# Nanobody mutations at the interface with a Microbotryum thioredoxin domain-containing protein

The target is a thioredoxin domain-containing protein from Microbotryum.

Target sequence: MPLVFPSFSVQSPDQVLSQVPEATSSASPFFLTFFASIDPNTGESWCIDCRKAQPVIDQHVPEANSALVFVGDRSEWKSSPLREAFGISRIPTIVKLTSKPSATSVSDSTSSHLVESDILDQAKLKKFLNLE

Starting nanobody, numbered sequentially along the chain: QVQLQESGGGLVQAGGSLRLSCAASGTSSIFSIMGWYRQAPGKQREWVAGIVGGVNTDYADFVKGRFTISRDNAKNTVFLQMNSLKPEDTAVYYCNRRHVFDPKPEGPWGKGTQVTVSS

Predicted structure:
């Protein structure tokens, strides 16, 4: 059987925001996990920090109330509109939304971020995800 | 262990439509891909469509514009809406789950569901 690594298109800020439920609130937050896309030559994320965080994200970030957002290859990420729209400059980053934004960008008052090595700290991650 | 059951196959005339269902049990992560595959007699099993993170989709070129993969709100059932069916779509259709970074499906293949498209 040939091995196939699906190619998932990079989503625009509008496409990402469309995944956020209208009911999103502080009591029922929605999580966006921004992650380096699959390197077709290796079948792994191209970003070493993403590869380090993968097992912890896999174990703790629930599929419910979450969306995975691939940011593209290195070139696409460098110029990505996702950076400004979601206030992200590094990957992996988990963004917690406490409301669905009405614009194509999030505000600091309705979003918070957990980035890179902080994701590897399981106590910080679980607290961020409201799992403790 | 993940358990997957395919259903919805049948006999249809060319140009017709069918909707396949894949019922899944067990836990999943945001990296889980639910995928549809097919195998025609004498051919290798080939990937048809996938959905990851509950919402992101991708399709093989030979079905783009005709097939749509989707998932219910509870994320327990994955569907393949097949429109504009052609005789060359005749195959046993299988679903399976895998990790986005692991090319191998998680569980063994099931019996699948037969799709037969008559000319």
């Amino acid at each position: 059987m040939p091995l196939v690594f699906p190619s998932f298109s990079v989503q625009s800020p509008d496409q990402v925001l469309s995944q956020v439920p209208e009911a999103t609130s502080s009591a029922s937050p929605f999580f966006l996990t921004f992650f380096a896309s699959i390197d077709p030559n290796t079948g792994e994320s191209w970003c070493i920090d993403c590869r380090k965080a993968q097992p912890v994200i896999d174990q703790h970030v629930p599929e419910a109330n979450s969306a995975l957002v691939f940011v593209g290859d290195r070139s696409e990420w460098k110029s990505s509109p996702l950076r400004e729209a979601f206030g992200i400059s590094r990957i992996p980053t988990i963004v917690k939304l406490t409301s669905k934004p009405s614009a194509t960008s999030v505000s600091d008052s309705t979003s918070s971020h957990l980035v890179e090595s902080d994701i590897l700290d399981q106590a910080k991650l679980k607290k961020f995800l409201n799992l403790e | 262990q993940v358990q997957l059951q395919e259903s919805g196959g049948g006999l249809v005339q060319a140009g017709g439509s069918l909707r396949l269902s894949c019922a899944a049990s067990g836990t999943s992560s945001i990296f889980s891909i639910m995928g549809w595959y097919r195998q025609a007699p004498g051919k290798q099993r080939e990937w048809v469509a996938g959905i990851v993170g509950g919402v992101n989709t991708d399709y093989a070129d030979f079905v783009k514009g005709r097939f749509t993969i989707s998932r219910d709100n509870a994320k327990n059932t994955v569907f393949l809406q097949m429109n504009s069916l052609k005789p060359e779509d005749t195959a046993v259709y299988y679903c399976n789950r895998r990790h986005v970074f692991d090319p191998k499906p998680e569980g063994p293949w099931g019996k699948g569901t037969q799709v037969t498209v008559s000319s």

None of these binders has been made or assayed; all structures and binding effects are computed.

## The CDR3 tip and CDR2

The first mutant is G50L/F101W. Binder Gly50 grazes target Phe8, while binder Phe101 rests against target Phe35, Ile38, Glu44, Ser45, Gln54 and Phe70. In short, binding is predicted to be unchanged. Leu50 meets target Phe8 and Trp101 keeps most of the old contacts, suggesting that extra bulk adds little. The starting design remains the parent sequence.

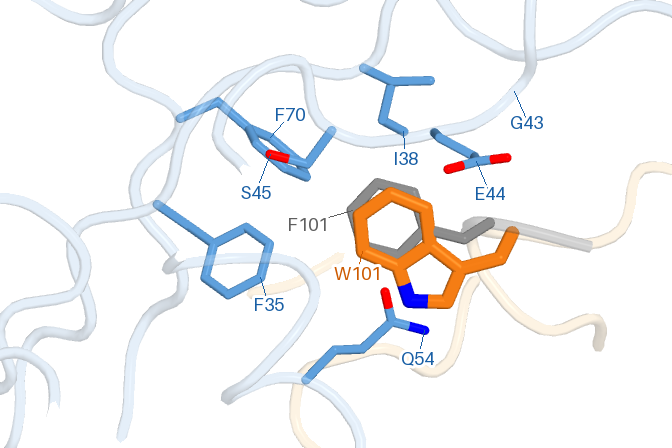
F101W near target Phe35, Ile38 and Gln54, with the old side chain gray, the new one orange and target residues blue. Here and below, any dashes link polar atoms that lie close in one sampled model; the discussion ignores those that don't recur across predictions.

G54V/D102T replaces two binder residues that have no stable contact with the target. Should the binder carry both, its affinity is expected to rise, and this mutant becomes the parent sequence. Val54 only brushes target Gln19 and Thr102 stays free, but binder Ser28 and Lys75 gain hydrogen bonds to the target backbone at Glu63 and Ser66. A shift in pose may explain the gain, which cannot be assigned to either mutation.

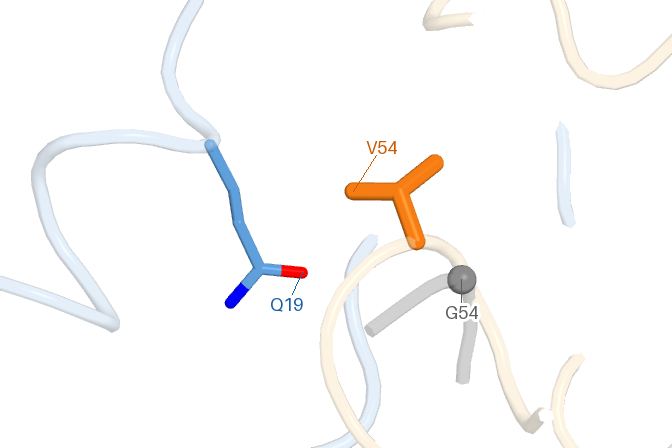
G54V beside target Gln19, with the old binder superposed on the new pose.

## The surface around target Phe35 and Gln54

F31W enlarges a CDR1 residue that lies among target Phe35, Gln54, Ile57, Asp58 and Leu68. Modelled against the target, the mutant loses affinity. Trp31 keeps these neighbours, but hydrogen bonds from binder Ser28 to the target Glu63 backbone and from binder His99 to target Asp58 disappear. The larger ring may disturb how the surrounding loops sit.

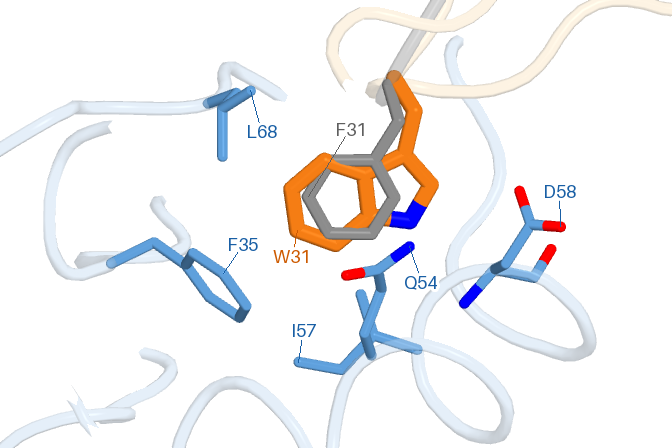
F31W among target Phe35, Gln54, Ile57, Asp58 and Leu68.

F101L removes the CDR3 ring that covers target Phe35, Ile38, Glu44, Ser45 and Gln54. The prediction, in brief, is no change in binding. Leu101 retains only target Ile38 and Gln54, so the ring's wider reach appears dispensable.

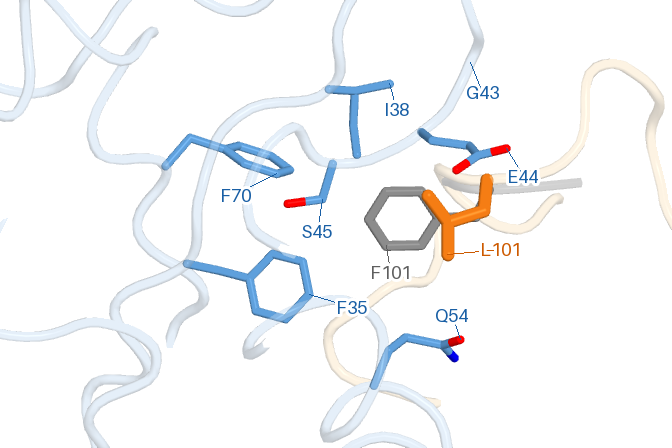
F101L near target Phe35, Ile38 and Gln54.

V100I/F101A changes the same ring together with binder Val100, which leans on target Ile38. With these mutations, affinity is expected to hold steady. Ile100 skims target Phe35, Ile38 and Gly43, and Ala101 hardly reaches target Gln54. The loop tip probably contributes less than its contacts suggest, although isoleucine could be compensating.

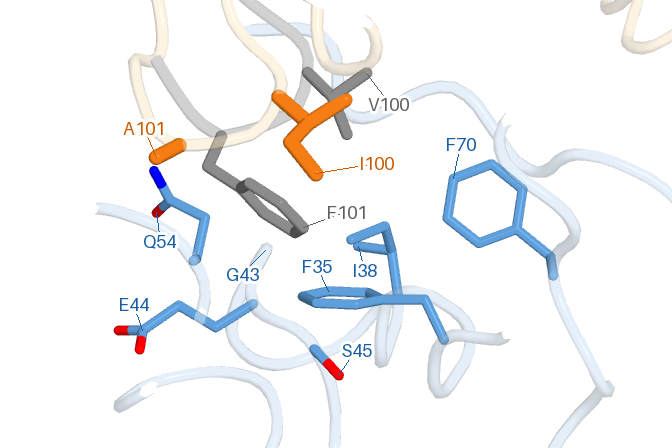
V100I/F101A near target Phe35, Ile38, Gly43 and Gln54.

## CDR1 and its neighbouring loops

I30R/F101Y adds a hydroxyl to that ring and replaces binder Ile30, which nestles against target Thr33, Ile57, Val61 and Leu68. Evaluated against the target, this mutant shows a large loss in predicted affinity. Arg30 hydrogen-bonds to target Ser66 and the backbone of Val61 and Pro62 but gives up most of the nonpolar packing, while Tyr101 loses target Phe35. Since position 101 tolerates other changes, a charge in this hydrophobic site is the likelier cause.

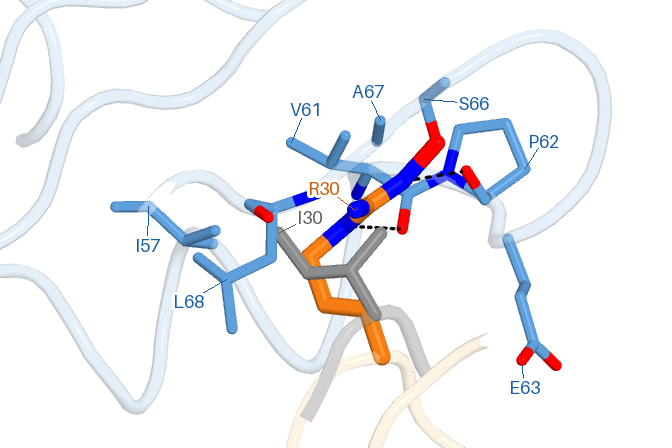
I30R near target Ile57, Val61, Pro62, Ser66 and Leu68.

T57I alters a CDR2 threonine in marginal contact with target Phe8. In short, better binding is predicted, and the mutation joins the parent sequence. The isoleucine itself only grazes target Ser7 and Phe8, while binder Val100 and Phe101 gain contacts with target Phe8 and Phe70, respectively. The benefit may be indirect, as the local contacts do not explain it.

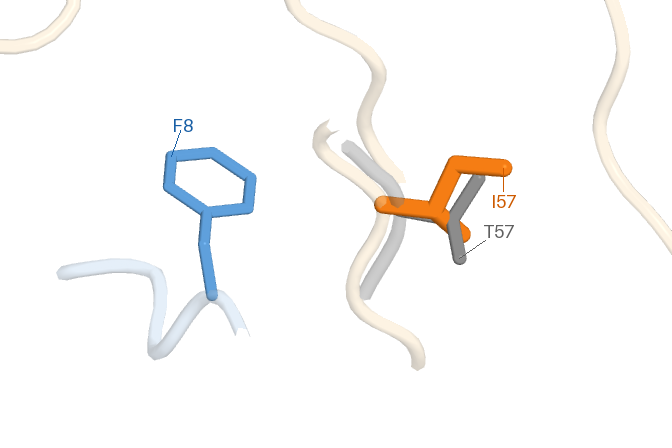
T57I beside target Phe8.

I30L/F31L changes adjacent CDR1 residues that share target Ile57 and Leu68, with Phe31 also reaching target Phe35, Gln54 and Asp58. Should the binder carry both leucines, its modelled affinity stays level. Leu30 keeps the old contacts and adds target Ser66, Ala67 and a backbone hydrogen bond with Val61; Leu31 loses target Phe35 and Asp58. Leucine seems to preserve enough hydrophobic packing, but neither mutation is retained.

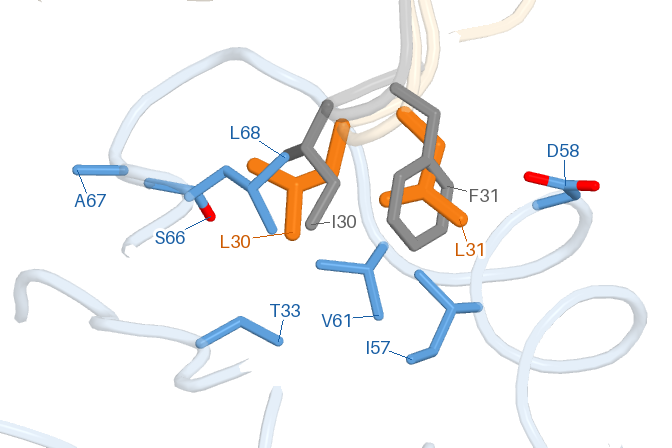
I30L/F31L among target Thr33, Ile57, Val61 and Leu68.

I33M/H99N replaces binder Ile33, which sits on target Pro6, and binder His99, which touches target Gln54 and hydrogen-bonds to target Asp58. The computed result is a gain in affinity, and both mutations enter the parent sequence. Met33 keeps the proline contact and Asn99 the hydrogen bond, while binder Ile30 shifts toward target Ser66 and Ala67 and gains a backbone bond with Val61. CDR1 may be better seated, though neither mutation is tested alone.

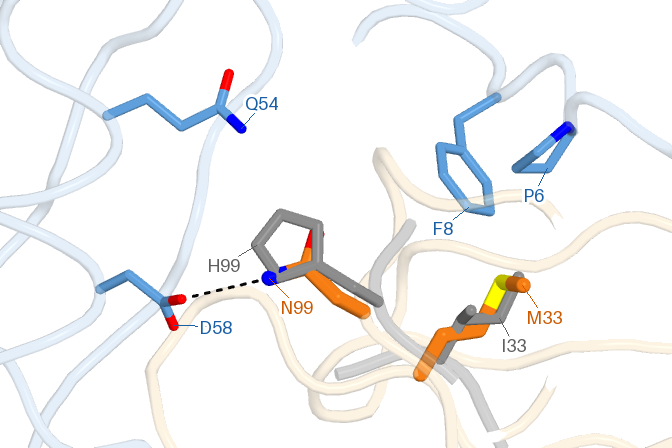
I33M/H99N with target Pro6, Phe8, Gln54 and Asp58.

V55D/F101G affects binder Val55, next to target Gln11 and Gln19, and binder Phe101, now against target Phe35, Ile38, Ser45, Gln54 and Phe70. Put briefly, weaker binding is predicted. Asp55 keeps only target Gln19, and Gly101 makes just glancing contacts. Because alanine at 101 is tolerated in an earlier mutant, glycine's flexibility or the new charge at 55 is a more plausible cause than loss of the ring.

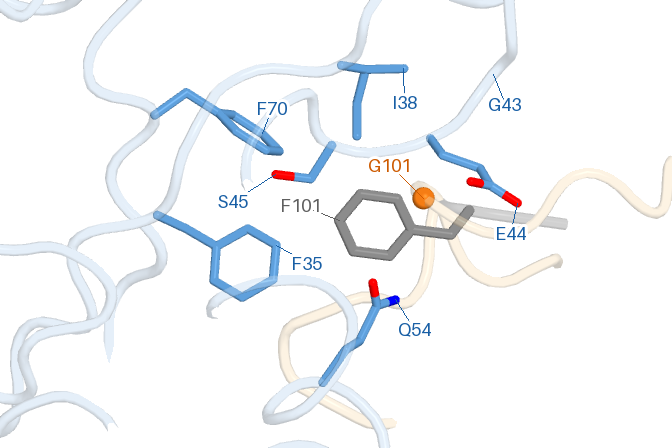
F101G near target Ile38, Glu44, Ser45 and Gln54.

F31L, now on its own, shrinks the side chain lying among target Phe35, Gln54, Ile57, Asp58 and Leu68. With this mutation, affinity is expected to stay about the same. Leu31 keeps all but target Phe35, and binder Asn99 loses its hydrogen bond to target Asp58. Neither the ring nor that bond appears essential.

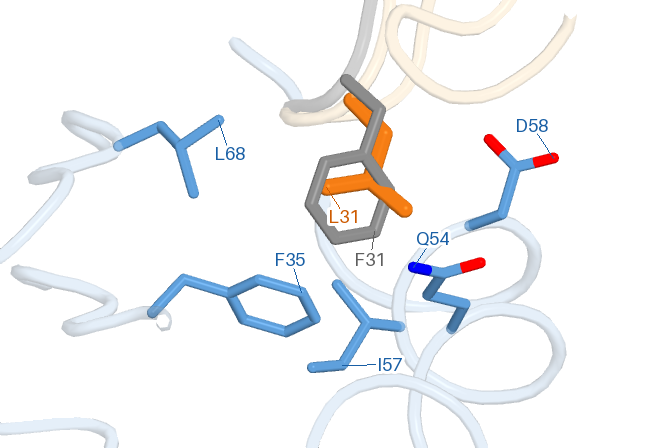
F31L among target Phe35, Gln54, Ile57 and Leu68.

## The target's N-terminal segment and Glu63 loop

N56F/R98W replaces two polar binder residues. Asn56 touches target Phe8 and hydrogen-bonds to target Gln11 and the Leu68 backbone, while Arg98 bonds to the backbone of target Val4. Modelled against the target, the mutant suffers a large loss in affinity. Phe56 lies against target Phe8, Gln11 and Phe70, and Trp98 against target Pro2. The old hydrogen bonds vanish, as does that from binder Asp58 to target Ser7, and the new packing probably cannot replace them.

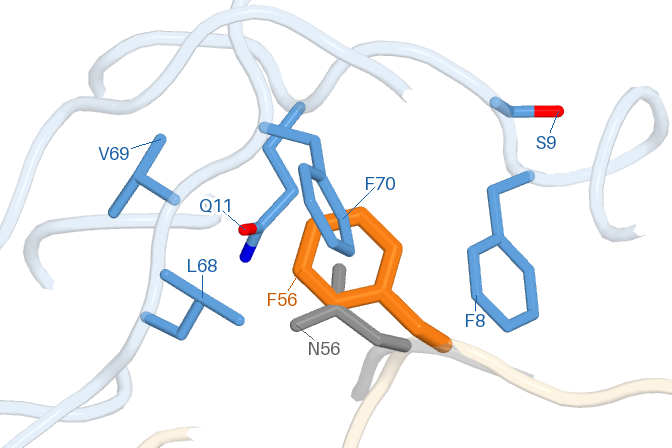
N56F near target Phe8, Gln11, Leu68 and Phe70.

S28D/F31L pairs the leucine at 31 with a change to binder Ser28, which hydrogen-bonds to target Glu63 through both backbone and side chain. The short answer is no predicted change in binding. Asp28 keeps the backbone bond despite approaching a like charge, and Leu31 again loses target Phe35. The serine side chain seems to matter little.

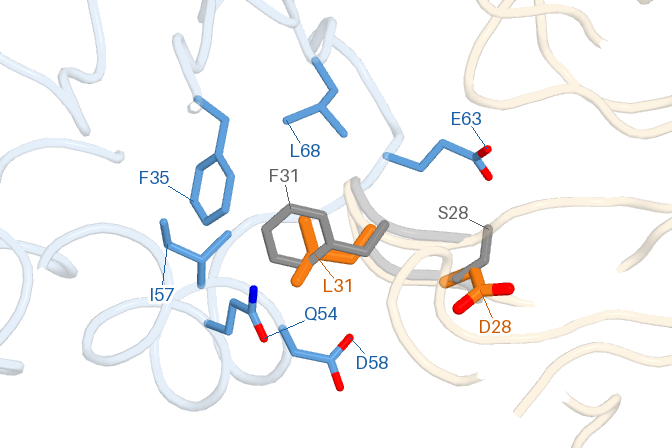
S28D/F31L with target Phe35, Ile57, Glu63 and Leu68.

I30P/N56S changes binder Ile30, which contacts target Val61, Ser66, Ala67 and Leu68, and binder Asn56, which bridges target Gln11 and Leu68. Should the binder carry this pair, its predicted affinity falls. Pro30 touches only target Val61 and lacks the amide hydrogen to donate a backbone bond. Ser56 keeps target Phe8 and Gln11 but loses Leu68. Reduced packing at 30 is a plausible cause, though serine may contribute.

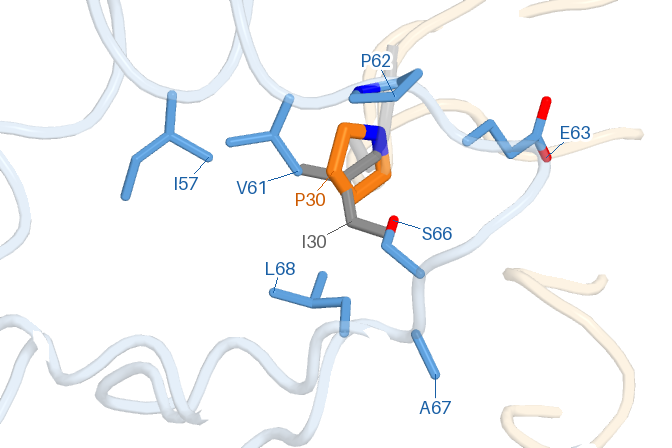
I30P near target Val61, Ser66, Ala67 and Leu68.

M33V/F101L shortens binder Met33, which rests on target Pro6, and removes the CDR3 ring from the patch around target Phe35 and Ile38. In brief, much weaker binding is predicted. Val33 has no lasting target contact, and Leu101 holds only target Ile38 and Gln54. F101L alone is neutral in an earlier parent sequence, which points to valine's failure to reach target Pro6.

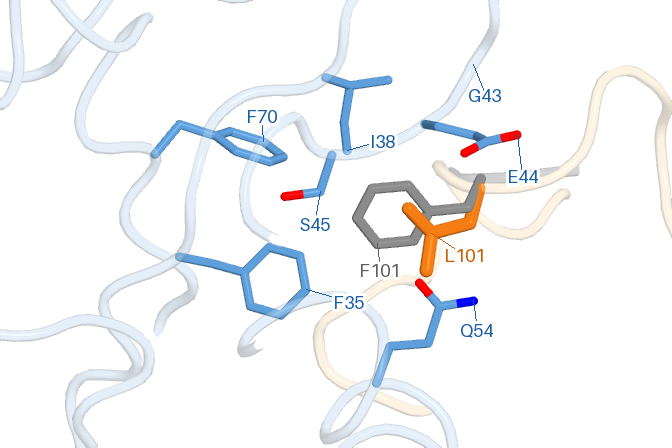
F101L near target Phe35, Ile38, Gln54 and Phe70.

## CDR2 beside target Phe8 and Phe70

N56Y/N99V replaces binder Asn56, bonded to target Gln11 and Leu68, and binder Asn99, bonded to target Asp58. If both are present, affinity is expected to hold. Tyr56 contacts target Phe8, Gln11, Val69 and Phe70 and hydrogen-bonds to the Phe70 backbone, while Val99 brushes target Gln54 and Asp58. New contacts may offset the lost bonds. Tolerance of an aromatic here also suggests that R98W is the more damaging half of N56F/R98W.

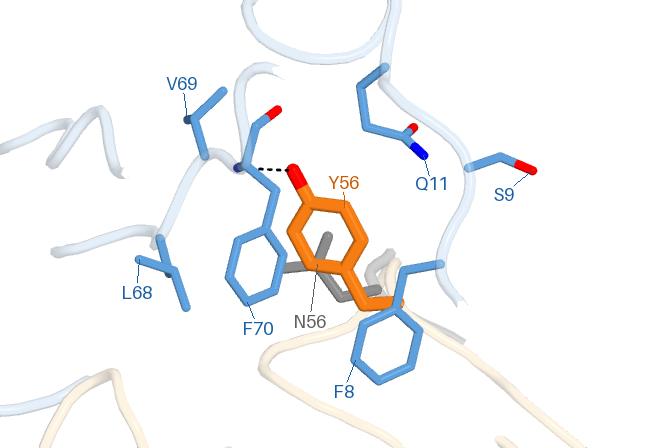
N56Y with target Phe8, Gln11, Val69 and Phe70.

N56Q/P103M lengthens the same bridging asparagine and replaces binder Pro103, which lies on target Leu3. Against the target, this mutant shows a computed loss in affinity. Gln56 keeps the old hydrogen bonds and adds one to the target Phe70 backbone, and Met103 contacts target Leu3 and Phe5. However, binder Trp47 and Arg98 both lose target Val4, so removing the proline may unsettle CDR3 and its hold on the N-terminal segment.

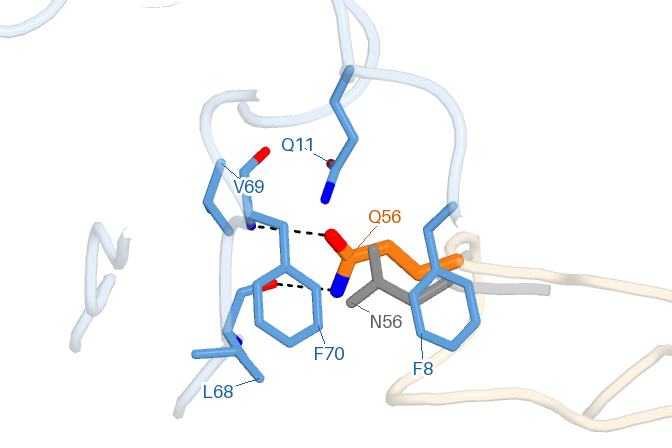
N56Q near target Phe8, Gln11, Leu68 and Phe70.

N56L/D58Y removes the bridging amide along with binder Asp58, which lies along target Pro6, Ser7 and Phe8 and bonds to the Ser7 backbone. In short, binding is predicted to stay the same. Leu56 contacts target Phe8, Gln11, Leu68 and Phe70, and Tyr58 extends to target Val4. Broader packing may balance the lost hydrogen bonds, and the parent sequence stands.

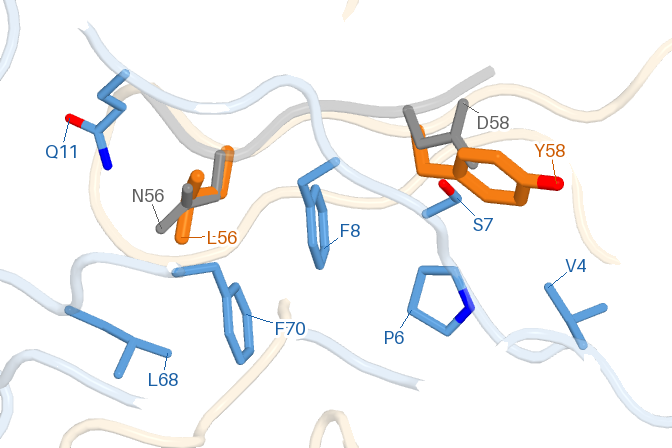
N56L/D58Y with target Val4, Pro6, Phe8, Gln11 and Phe70.

## The interface as a whole

The best design carries I33M/G54V/T57I/H99N/D102T. It is predicted to bind far better than the starting nanobody, and its interface is modelled with confidence.

Final sequence: QVQLQESGGGLVQAGGSLRLSCAASGTSSIFSMMGWYRQAPGKQREWVAGIVGVVNIDYADFVKGRFTISRDNAKNTVFLQMNSLKPEDTAVYYCNRRNVFTPKPEGPWGKGTQVTVSS

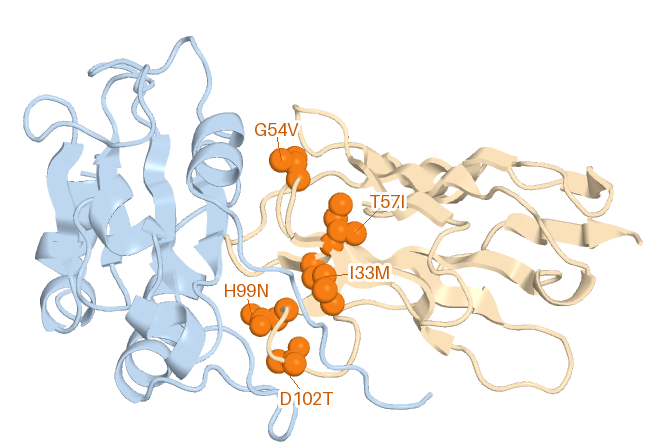
The final complex, with the target pale blue, the binder pale orange and side chains that differ from the start as orange spheres.

The predictions favor medium-sized hydrophobic residues in CDR1 against target Ile57, Val61 and Leu68: isoleucine or leucine at binder position 30, and phenylalanine or leucine at 31. Along the target's N-terminal segment, they favor a side chain at 33 long enough to reach Pro6, such as methionine, and binder Arg98 bonded to the target Val4 backbone, probably supported by binder Pro103. Isoleucine at binder position 57 helps on its own, whereas G54V/D102T and I33M/H99N are supported only as pairs.

Binder position 56 appears to accept either hydrogen bonding by asparagine or broader packing by tyrosine or leucine, and position 101 is permissive despite its extensive contacts. The clearest thing to avoid is tryptophan at 31. Paired mutants also argue, less directly, against arginine or proline at 30, valine at 33, tryptophan at 98, and the combinations V55D/F101G and N56Q/P103M.